# Substitutions in a nanobody against a DUF4019 domain

The target was a DUF4019 domain-containing protein from Parasphingorhabdus.

Target sequence: MTEGAEMAETAVERLHMDYNAERFDKIYDAATKEYKAATTREMNNRLFKTIRKRLGKVVDAKRTGWNVNATTNGTFVSLVYETEFEKGKGQESYQMKVYDGSAKMNGFNVNSPELMVELEE

Starting nanobody, numbered sequentially like the target: QVQLQESGGGLVQPGGSLRLSCAASGSVSDDADRGWYRQAPGKQREPVAISLSESMTNYAEPVKGRFTISRDNAQNKVYLQMNSLKPEDTAVYYCWLAPGDGTPRSWGQGTQVTVSS

Computed backbone of the complex, before any changes:
């Protein structure tokens, strides 16, 4: 795994700590300018609150894939995790932008049965 | 308040494609969750796909990789692109929209999709 991919993994670990602590503003503040231009703070916080409510804290996360894409606009790392949450399991994907000495979240998705809308009324 | 109308269903051969469309009337927040459920004869209604935002989507395992949900917030529409259709995809497909926690969701009347071998 490349040095950029390792920095990206470290950034995801930090994101998971902030997620578990419900510090969603900190996740937003640490993201790329591109992410902030595409996603408001309110939307970011709503999405993480939804995930946090339905899945709970991250208990364990296993990286199952990674890919590095170097472009004229920067180096990006895609990471895929199989993640165990308190209330269920999910697959996480992150796009991270690599800078000199750091990586920042540029996009993410979480796929889990627990995020499908409840119909048990 | 919000009314939903599905379209695009029909009869298709296995391996074929269909694109479902759902038009919403009324005031709809860009933050409102929306998605698709389906119900096959004699079975419980099941989730198919959900769009939590323009960038966050979830799919049920049987359709993952074959179906794609998308939305057009400006036109108040949500879409379901269904590729590589199989007979087990035969069902009535319902779109739905949920404005937030605890608020009752709106449902469409459904559109029939039949995949016949």
């Amino acid at each position: 795994m490349t040095e950029g991919a390792e920095m990206a993994e470290t950034a995801v670990e930090r994101l998971h700590m902030d997620y578990n602590a419900e510090r969603f503003d900190k996740i937003y503040d640490a993201a790329t300018k591109e992410y902030k231009a595409a996603t408001t703070r309110e939307m970011n916080n709503r999405l993480f609150k939804t995930i946090r409510k339905r899945l709970g804290k991250v208990v364990d996360a296993k990286r199952t894939g990674w890919n590095v894409n170097a472009t004229t606009n920067g180096t990006f790392v895609s990471l895929v995790y199989e993640t165990e949450f308190e209330k269920g399991k999910g697959q996480e994907s992150y796009q991270m932008k690599v800078y000199d000495g750091s990586a920042k979240m540029n996009g993410f998705n979480v796929n889990s049965p627990e995020l499908m809308v409840e119909l048990e009324e | 308040q919000v009314q939903l109308q599905e379209s695009g269903g029909g009869l298709v051969q296995p391996g074929g494609s269909l694109r479902l469309s759902c038009a919403a009337s009324g005031s709809v927040s860009d933050d409102a969750d929306r998605g698709w459920y389906r119900q096959a004869p004699g079975k419980q209604r099941e989730p198919v796909a959900i769009s939590l935002s323009e960038s966050m989507t979830n799919y049920a395992e049987p359709v993952k990789g074959r179906f794609t949900i998308s939305r057009d917030n400006a036109q108040n529409k949500v879409y379901l692109q269904m590729n590589s259709l199989k007979p087990e995809d035969t069902a009535v497909y319902y779109c739905w929209l949920a404005p937030g926690d605890g608020t009752p969701r709106s449902w469409g009347q459904g559109t029939q999709v039949t995949v016949s071998s």

All structures and outcomes here came from computer prediction, and none was measured in an experiment.

## CDR2 at the target's strand

The first candidate, N58T in the binder's CDR2, was predicted to bind far more weakly than the starting baseline. N58 had hydrogen-bonded to the backbone of target V110 and S112 while resting against N111, L115 and M116. With threonine, no reliable pose emerged, perhaps because its shorter, branched side chain could not reproduce those bonds.

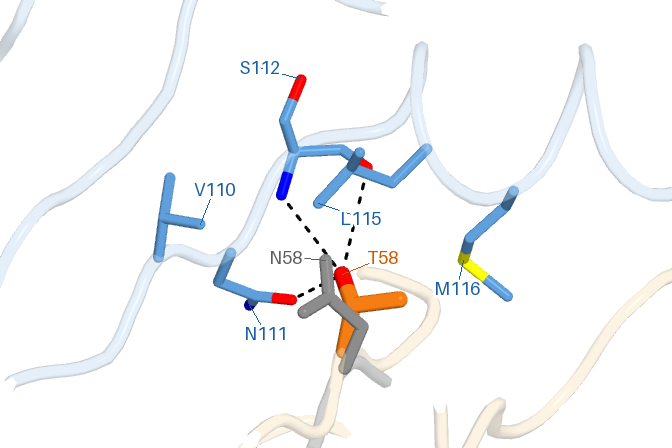
Binder N58T beside target V110, S112 and M116, with the old side chain gray, the new one orange and target residues blue. Throughout, dashed lines are the polar contacts of just the one model drawn; some don't hold up in repeat predictions, and the text doesn't count them.

D31I+N58Y+D101N was computed to be highly unfavorable and also left the pose uncertain. Binder D31 had contacted target R46, whereas D101 had no consistent partner. Losing N58 was a plausible cause, although the three substitutions could not be separated.

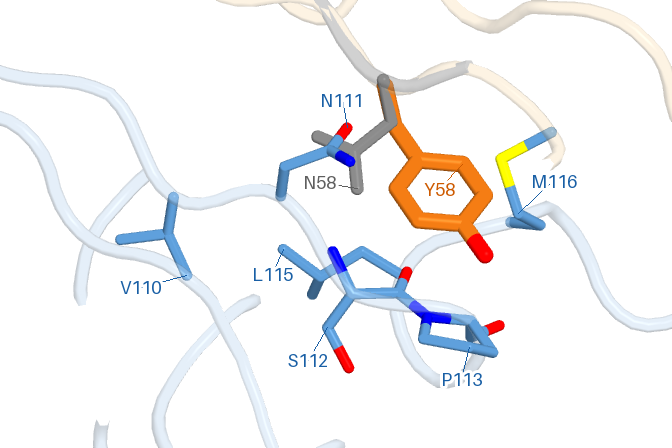
N58Y overlaid on the earlier pose, near target V110, S112 and P113.

N58F alone was a much poorer predicted binder, again without a dependable placement. Phenylalanine offered hydrophobic surface but no side-chain hydrogen bonds, suggesting that packing near target L115 and M116 could not replace the amide.

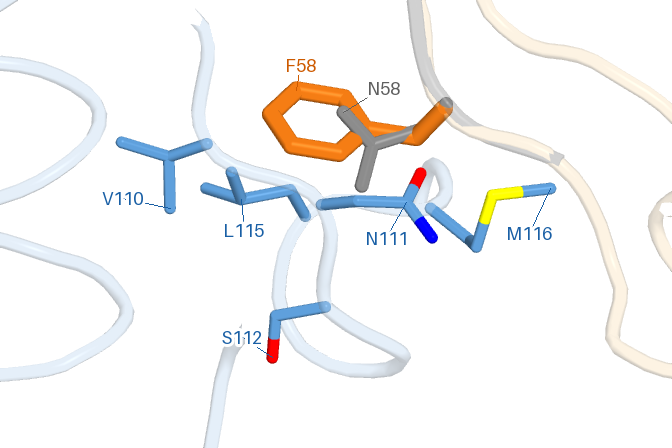
N58F overlaid on the earlier pose, near target V110, L115 and M116.

## The helical face and neighboring strand

D33I+R34M+L52F was predicted to stabilize the complex and became the baseline. In CDR1, I33 gave up the aspartate's salt bridges to target R46 and R54, while position 34 made no regular contact before or after. In CDR2, F52 kept the leucine's packing against target L115 but lost its backbone hydrogen bond to R46, and binder M56 left target N109. These losses did not explain the gain, though they suggested that the salt bridges were dispensable.

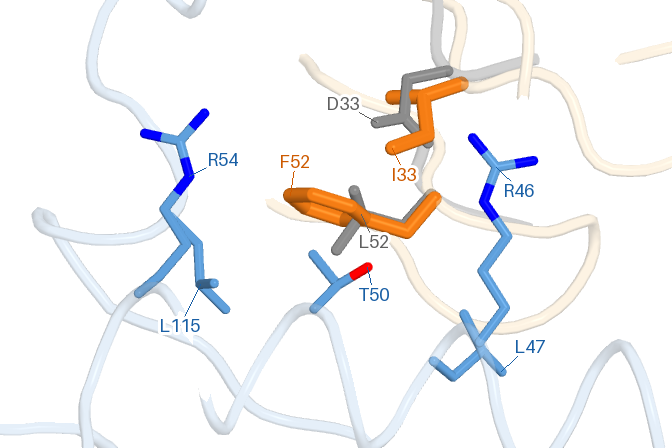
L52F and D33I with target R46, T50, R54 and L115.

F52I was predicted to be strongly deleterious. The ring had lain against target L115, and isoleucine yielded no credible pose. Since the starting leucine had been tolerated, branching close to the backbone may have been the problem.

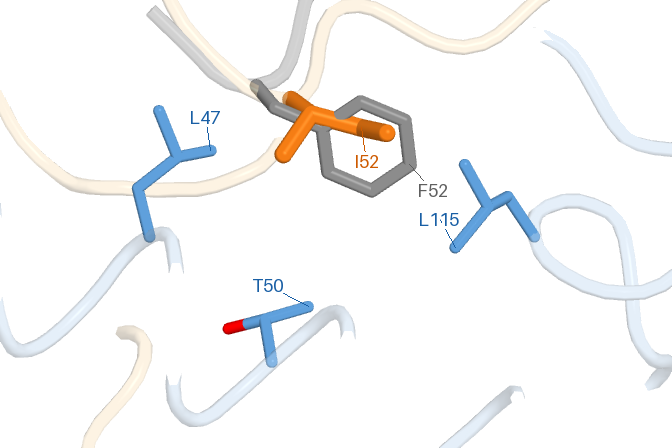
F52I near target L47, T50 and L115.

M56V was predicted to bind more tightly and was carried forward. Valine kept methionine's contacts with target L47 and F108 but no longer reached I51. Binder S55 gained a hydrogen bond to the F108 backbone, and the backbone of binder P99 gained one to target R46. The smaller side chain may have let the loops settle differently.

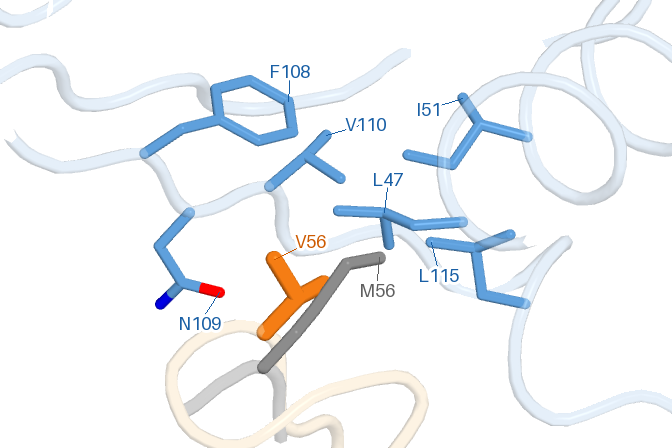
M56V among target L47, I51 and F108.

S55L+T57E+P99W was computed to be unfavorable. L55 traded serine's hydrogen bond for packing on target Y35, E57 lost a backbone bond to target N109, and W99 lost the one to R46. Binder D31 and I33 also loosened their hold on R46. The added hydrophobic contact apparently did not make up for these losses.

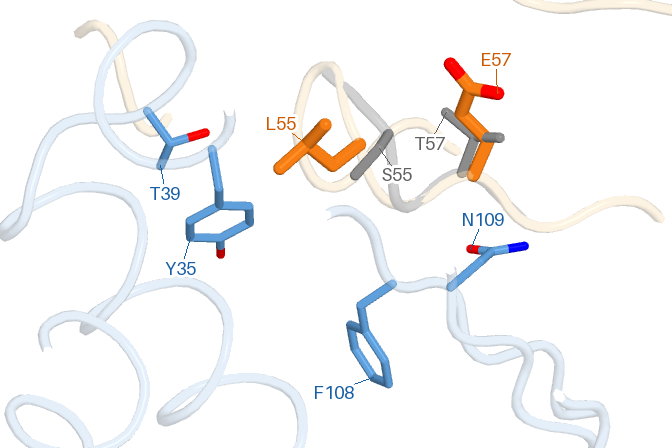
S55L and T57E near target Y35, F108 and N109.

## CDR3 and the target's C-terminal end

T103P was predicted to be neutral and was not kept. Proline touched target E121, where threonine had lacked a regular partner, but binder D31, I33 and P99 lost interactions with target R46. The gain and losses may have offset one another.

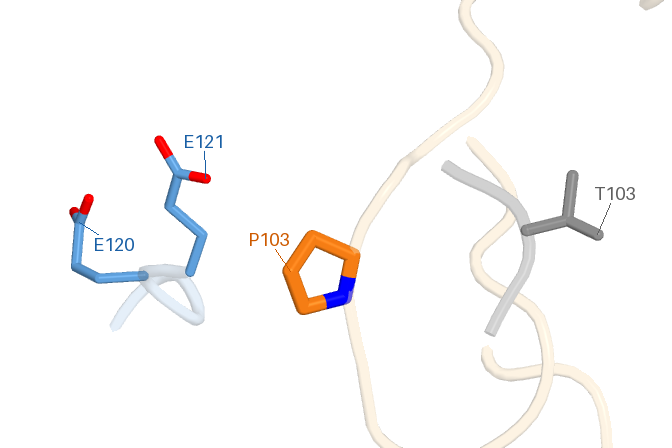
T103P near target E120 and E121, with the old binder overlaid on the new pose.

R105P was predicted to destabilize the complex severely, and no trustworthy pose remained. The arginine had packed against target L119, hydrogen-bonded to its backbone and formed a salt bridge with E121. Proline removed a positive charge suited to this acidic tail and may also have distorted CDR3.

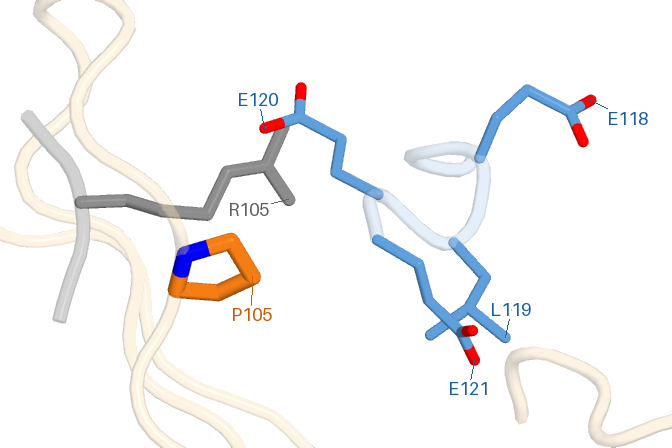
R105P beside target E118, L119, E120 and E121.

## Around target L115 and M116

N58A+Y59T+G100L was a poorer predicted binder. A58 still touched target L115 and M116 but lost the bonds to V110 and S112, and binder T57 lost its bond to N109. New contacts did not compensate, including hydrogen bonds from T59 to target N111 and S55 to V110, and L100 packing on R46 as CDR1 contacts there faded. A pose survived without N58, possibly helped by alanine's small size or the accompanying substitutions.

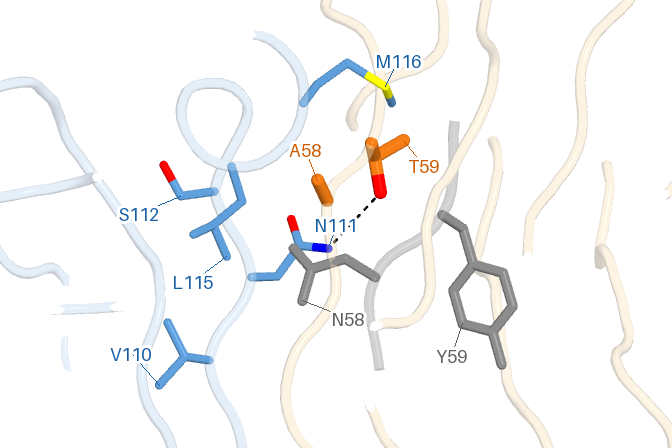
N58A and Y59T near target V110, N111 and S112.

I50M was predicted to bind more weakly. Both side chains packed on target M116, and binder Y37 gained contact with L119. However, the D31 and I33 interactions with target R46 and the S55 bond to F108 disappeared. The longer, more flexible methionine may have shifted how the binder sat.

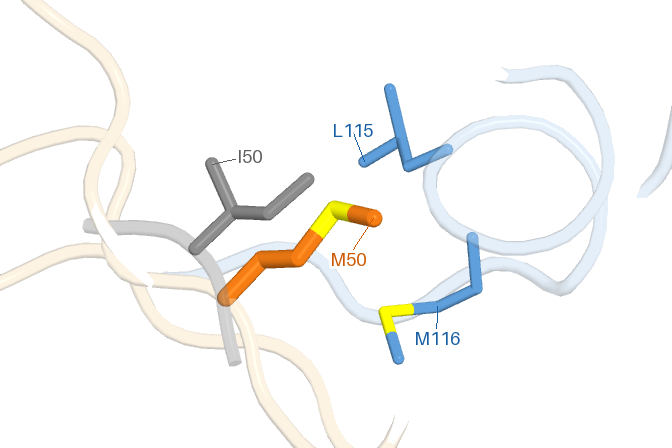
I50M next to target L115 and M116.

F52M+T57R+W96V was predicted to be deleterious. M52 retained contact with target T50 and L115 and added L47, while R57 preserved the backbone bond to N109. V96 only grazed target L119, which tryptophan had covered, and the R46 and F108 interactions lost with I50M vanished here too. Removing two aromatic rings may have cost packing, though neither change was isolated.

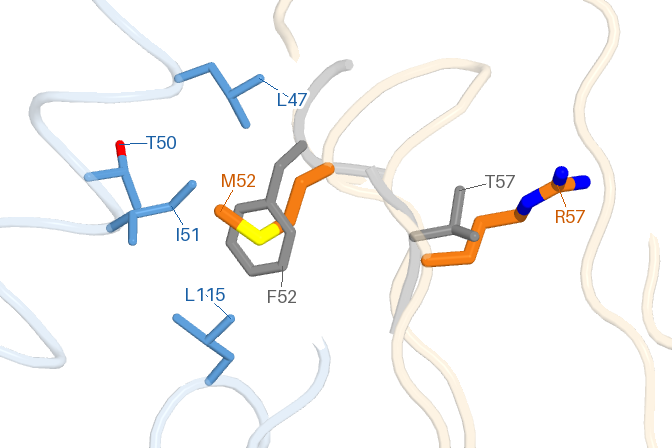
F52M and T57R with target L47, T50, I51 and L115.

## The loops along the target's helix

D31L was computed to be favorable and entered the baseline. Leucine kept aspartate's contacts with target E42 and R46 and added M43. The backbone bond to R46 passed from binder position 31 to G100, I33 left R46, and binder S53 met target L47. A nonpolar residue plausibly suited M43 and avoided placing a negative charge beside E42.

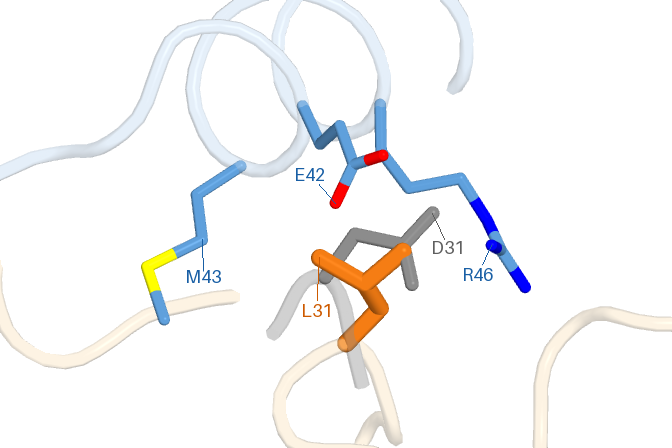
D31L against target E42, M43 and R46.

S53T left predicted binding essentially unchanged, so serine stayed. Both residues touched target L47, and the extra methyl group seemed tolerated. Binder L31 and I33 regained interactions with target R46 without a clear benefit.

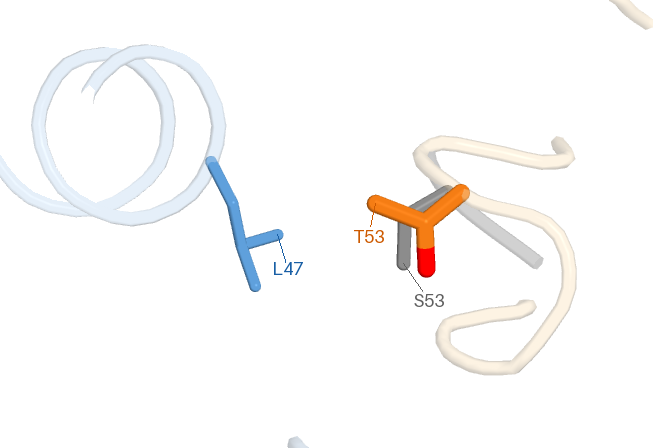
S53T beside target L47.

S53L+S55Y+P99W was computed to be very unfavorable, with no convincing pose. In this baseline, S53 touched target L47, S55 only brushed F108 and N109, and P99 had no lasting contact. Enlarging both serines may have crowded CDR2, but the tryptophan could also have contributed.

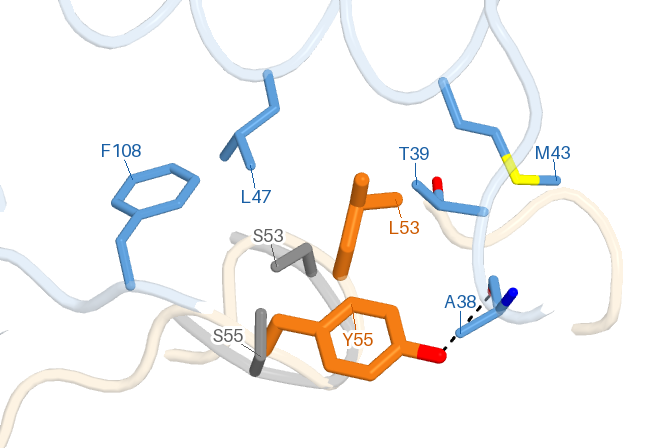
S55Y and S53L near target M43, L47 and F108.

G102S was a better predicted binder and was retained. Serine hydrogen-bonded to target K53, where glycine had made no consistent contact. Neighboring binder D101 gained packing on target T50 and a salt bridge to R54, while G100 lost its bond to R46 and R105 its packing on E121. CDR3 seemed to have shifted toward the basic end of the helix.

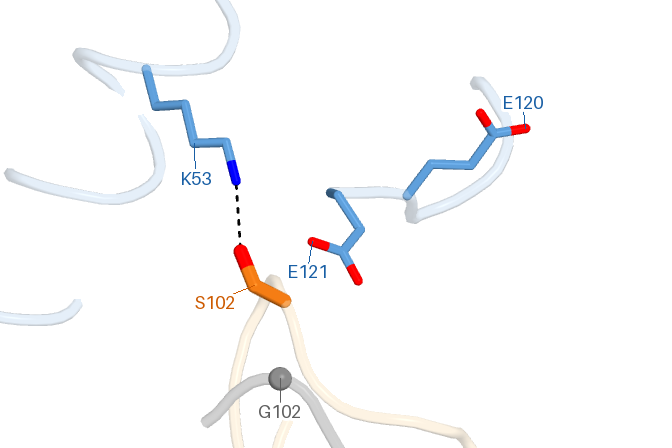
G102S with target K53, E120 and E121.

## The strand contact and the surrounding loops

N58D was predicted to bind far more weakly and could not be placed with confidence. Aspartate is close to asparagine in shape, but it is charged and lacks the amide hydrogens. This suggested that hydrogen-bond donation to the target backbone around V110 and S112 mattered beyond simple fit.

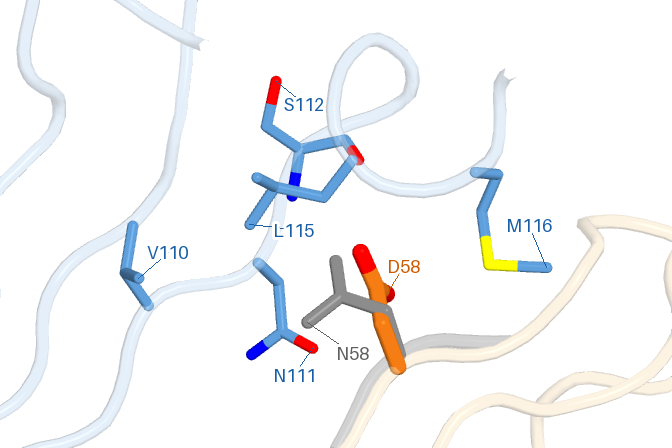
N58D overlaid on the earlier pose, near target V110, N111 and S112.

L31Y+V56M+G100D was predicted to be beneficial and became the baseline. Y31 only skimmed target M43, but binder D30, A32 and the new D100 took up contacts with R46, and the D101 backbone bonded to target K53. The restored M56 packed on target L47, I51 and V110, while the F108 contacts and binder W96's packing on L119 were lost. An aspartate near R46 may have helped electrostatically. Because valine had earlier been favored at 56, methionine's return either depended on context or was outweighed by the other changes.

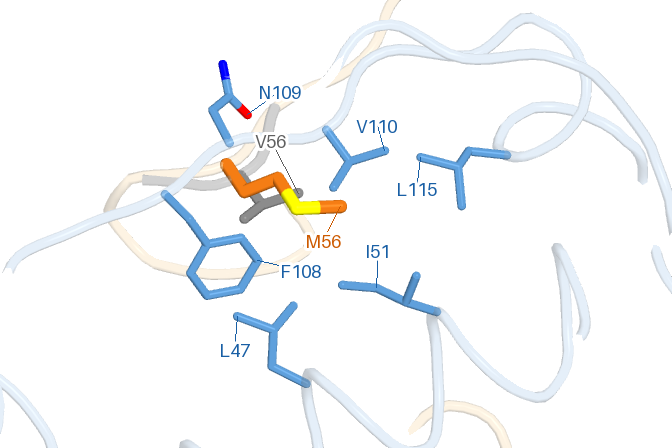
V56M among target L47, I51, F108 and V110.

S29I+I33Q+I50V was predicted to destabilize the complex. Positions 29 and 33 had little contact before or after, and V50 still packed on target M116. Binder M56, T57 and R105 gained contacts, but D30 and A32 lost target R46, and binder Y37 lost its packing on E118. Weaker engagement of R46 was one possible cause.

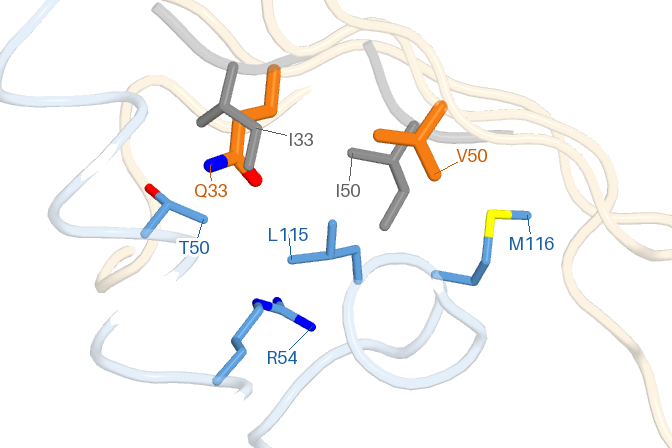
I50V and I33Q near target T50, R54, L115 and M116.

## The interface as a whole

The best design carried D31Y+D33I+R34M+L52F+G100D+G102S, with position 56 back at methionine. It had a confidently modelled interface and was predicted to bind far more tightly than the starting nanobody.

Final sequence: QVQLQESGGGLVQPGGSLRLSCAASGSVSDYAIMGWYRQAPGKQREPVAISFSESMTNYAEPVKGRFTISRDNAQNKVYLQMNSLKPEDTAVYYCWLAPDDSTPRSWGQGTQVTVSS

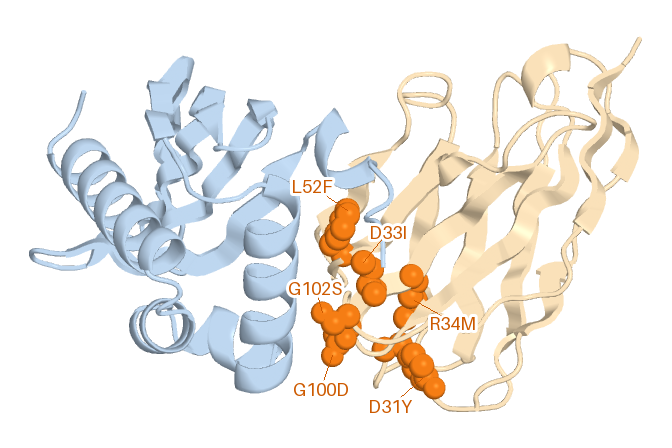
The final complex, with the target pale blue, the binder pale orange and side chains that differ from the start as orange spheres.

The predictions favored an asparagine at binder position 58, bonding to the backbone of target V110 and S112. Around it, they favored hydrophobic packing: P47 and I50 on target M116, F52 on T50 and L115, and methionine or valine at 56 on L47, depending on context.

Along the helix, the favored designs met target R46 with CDR1 and CDR3 backbone hydrogen bonds and packing. A serine at binder 102 was preferred to glycine, and D101 paired with target K53 and R54. Leucine at 31 outperformed aspartate, while tyrosine there was supported only in combination. At the acidic tail, binder Y37 and R105 engaged target E118, although R105 also lay near the like-charged R54.

The predictions argued most strongly against replacing N58, branching position 52 with isoleucine or putting proline at 105. They also disfavored methionine at 50 and, less conclusively, bulky residues at 53, 55 and 99.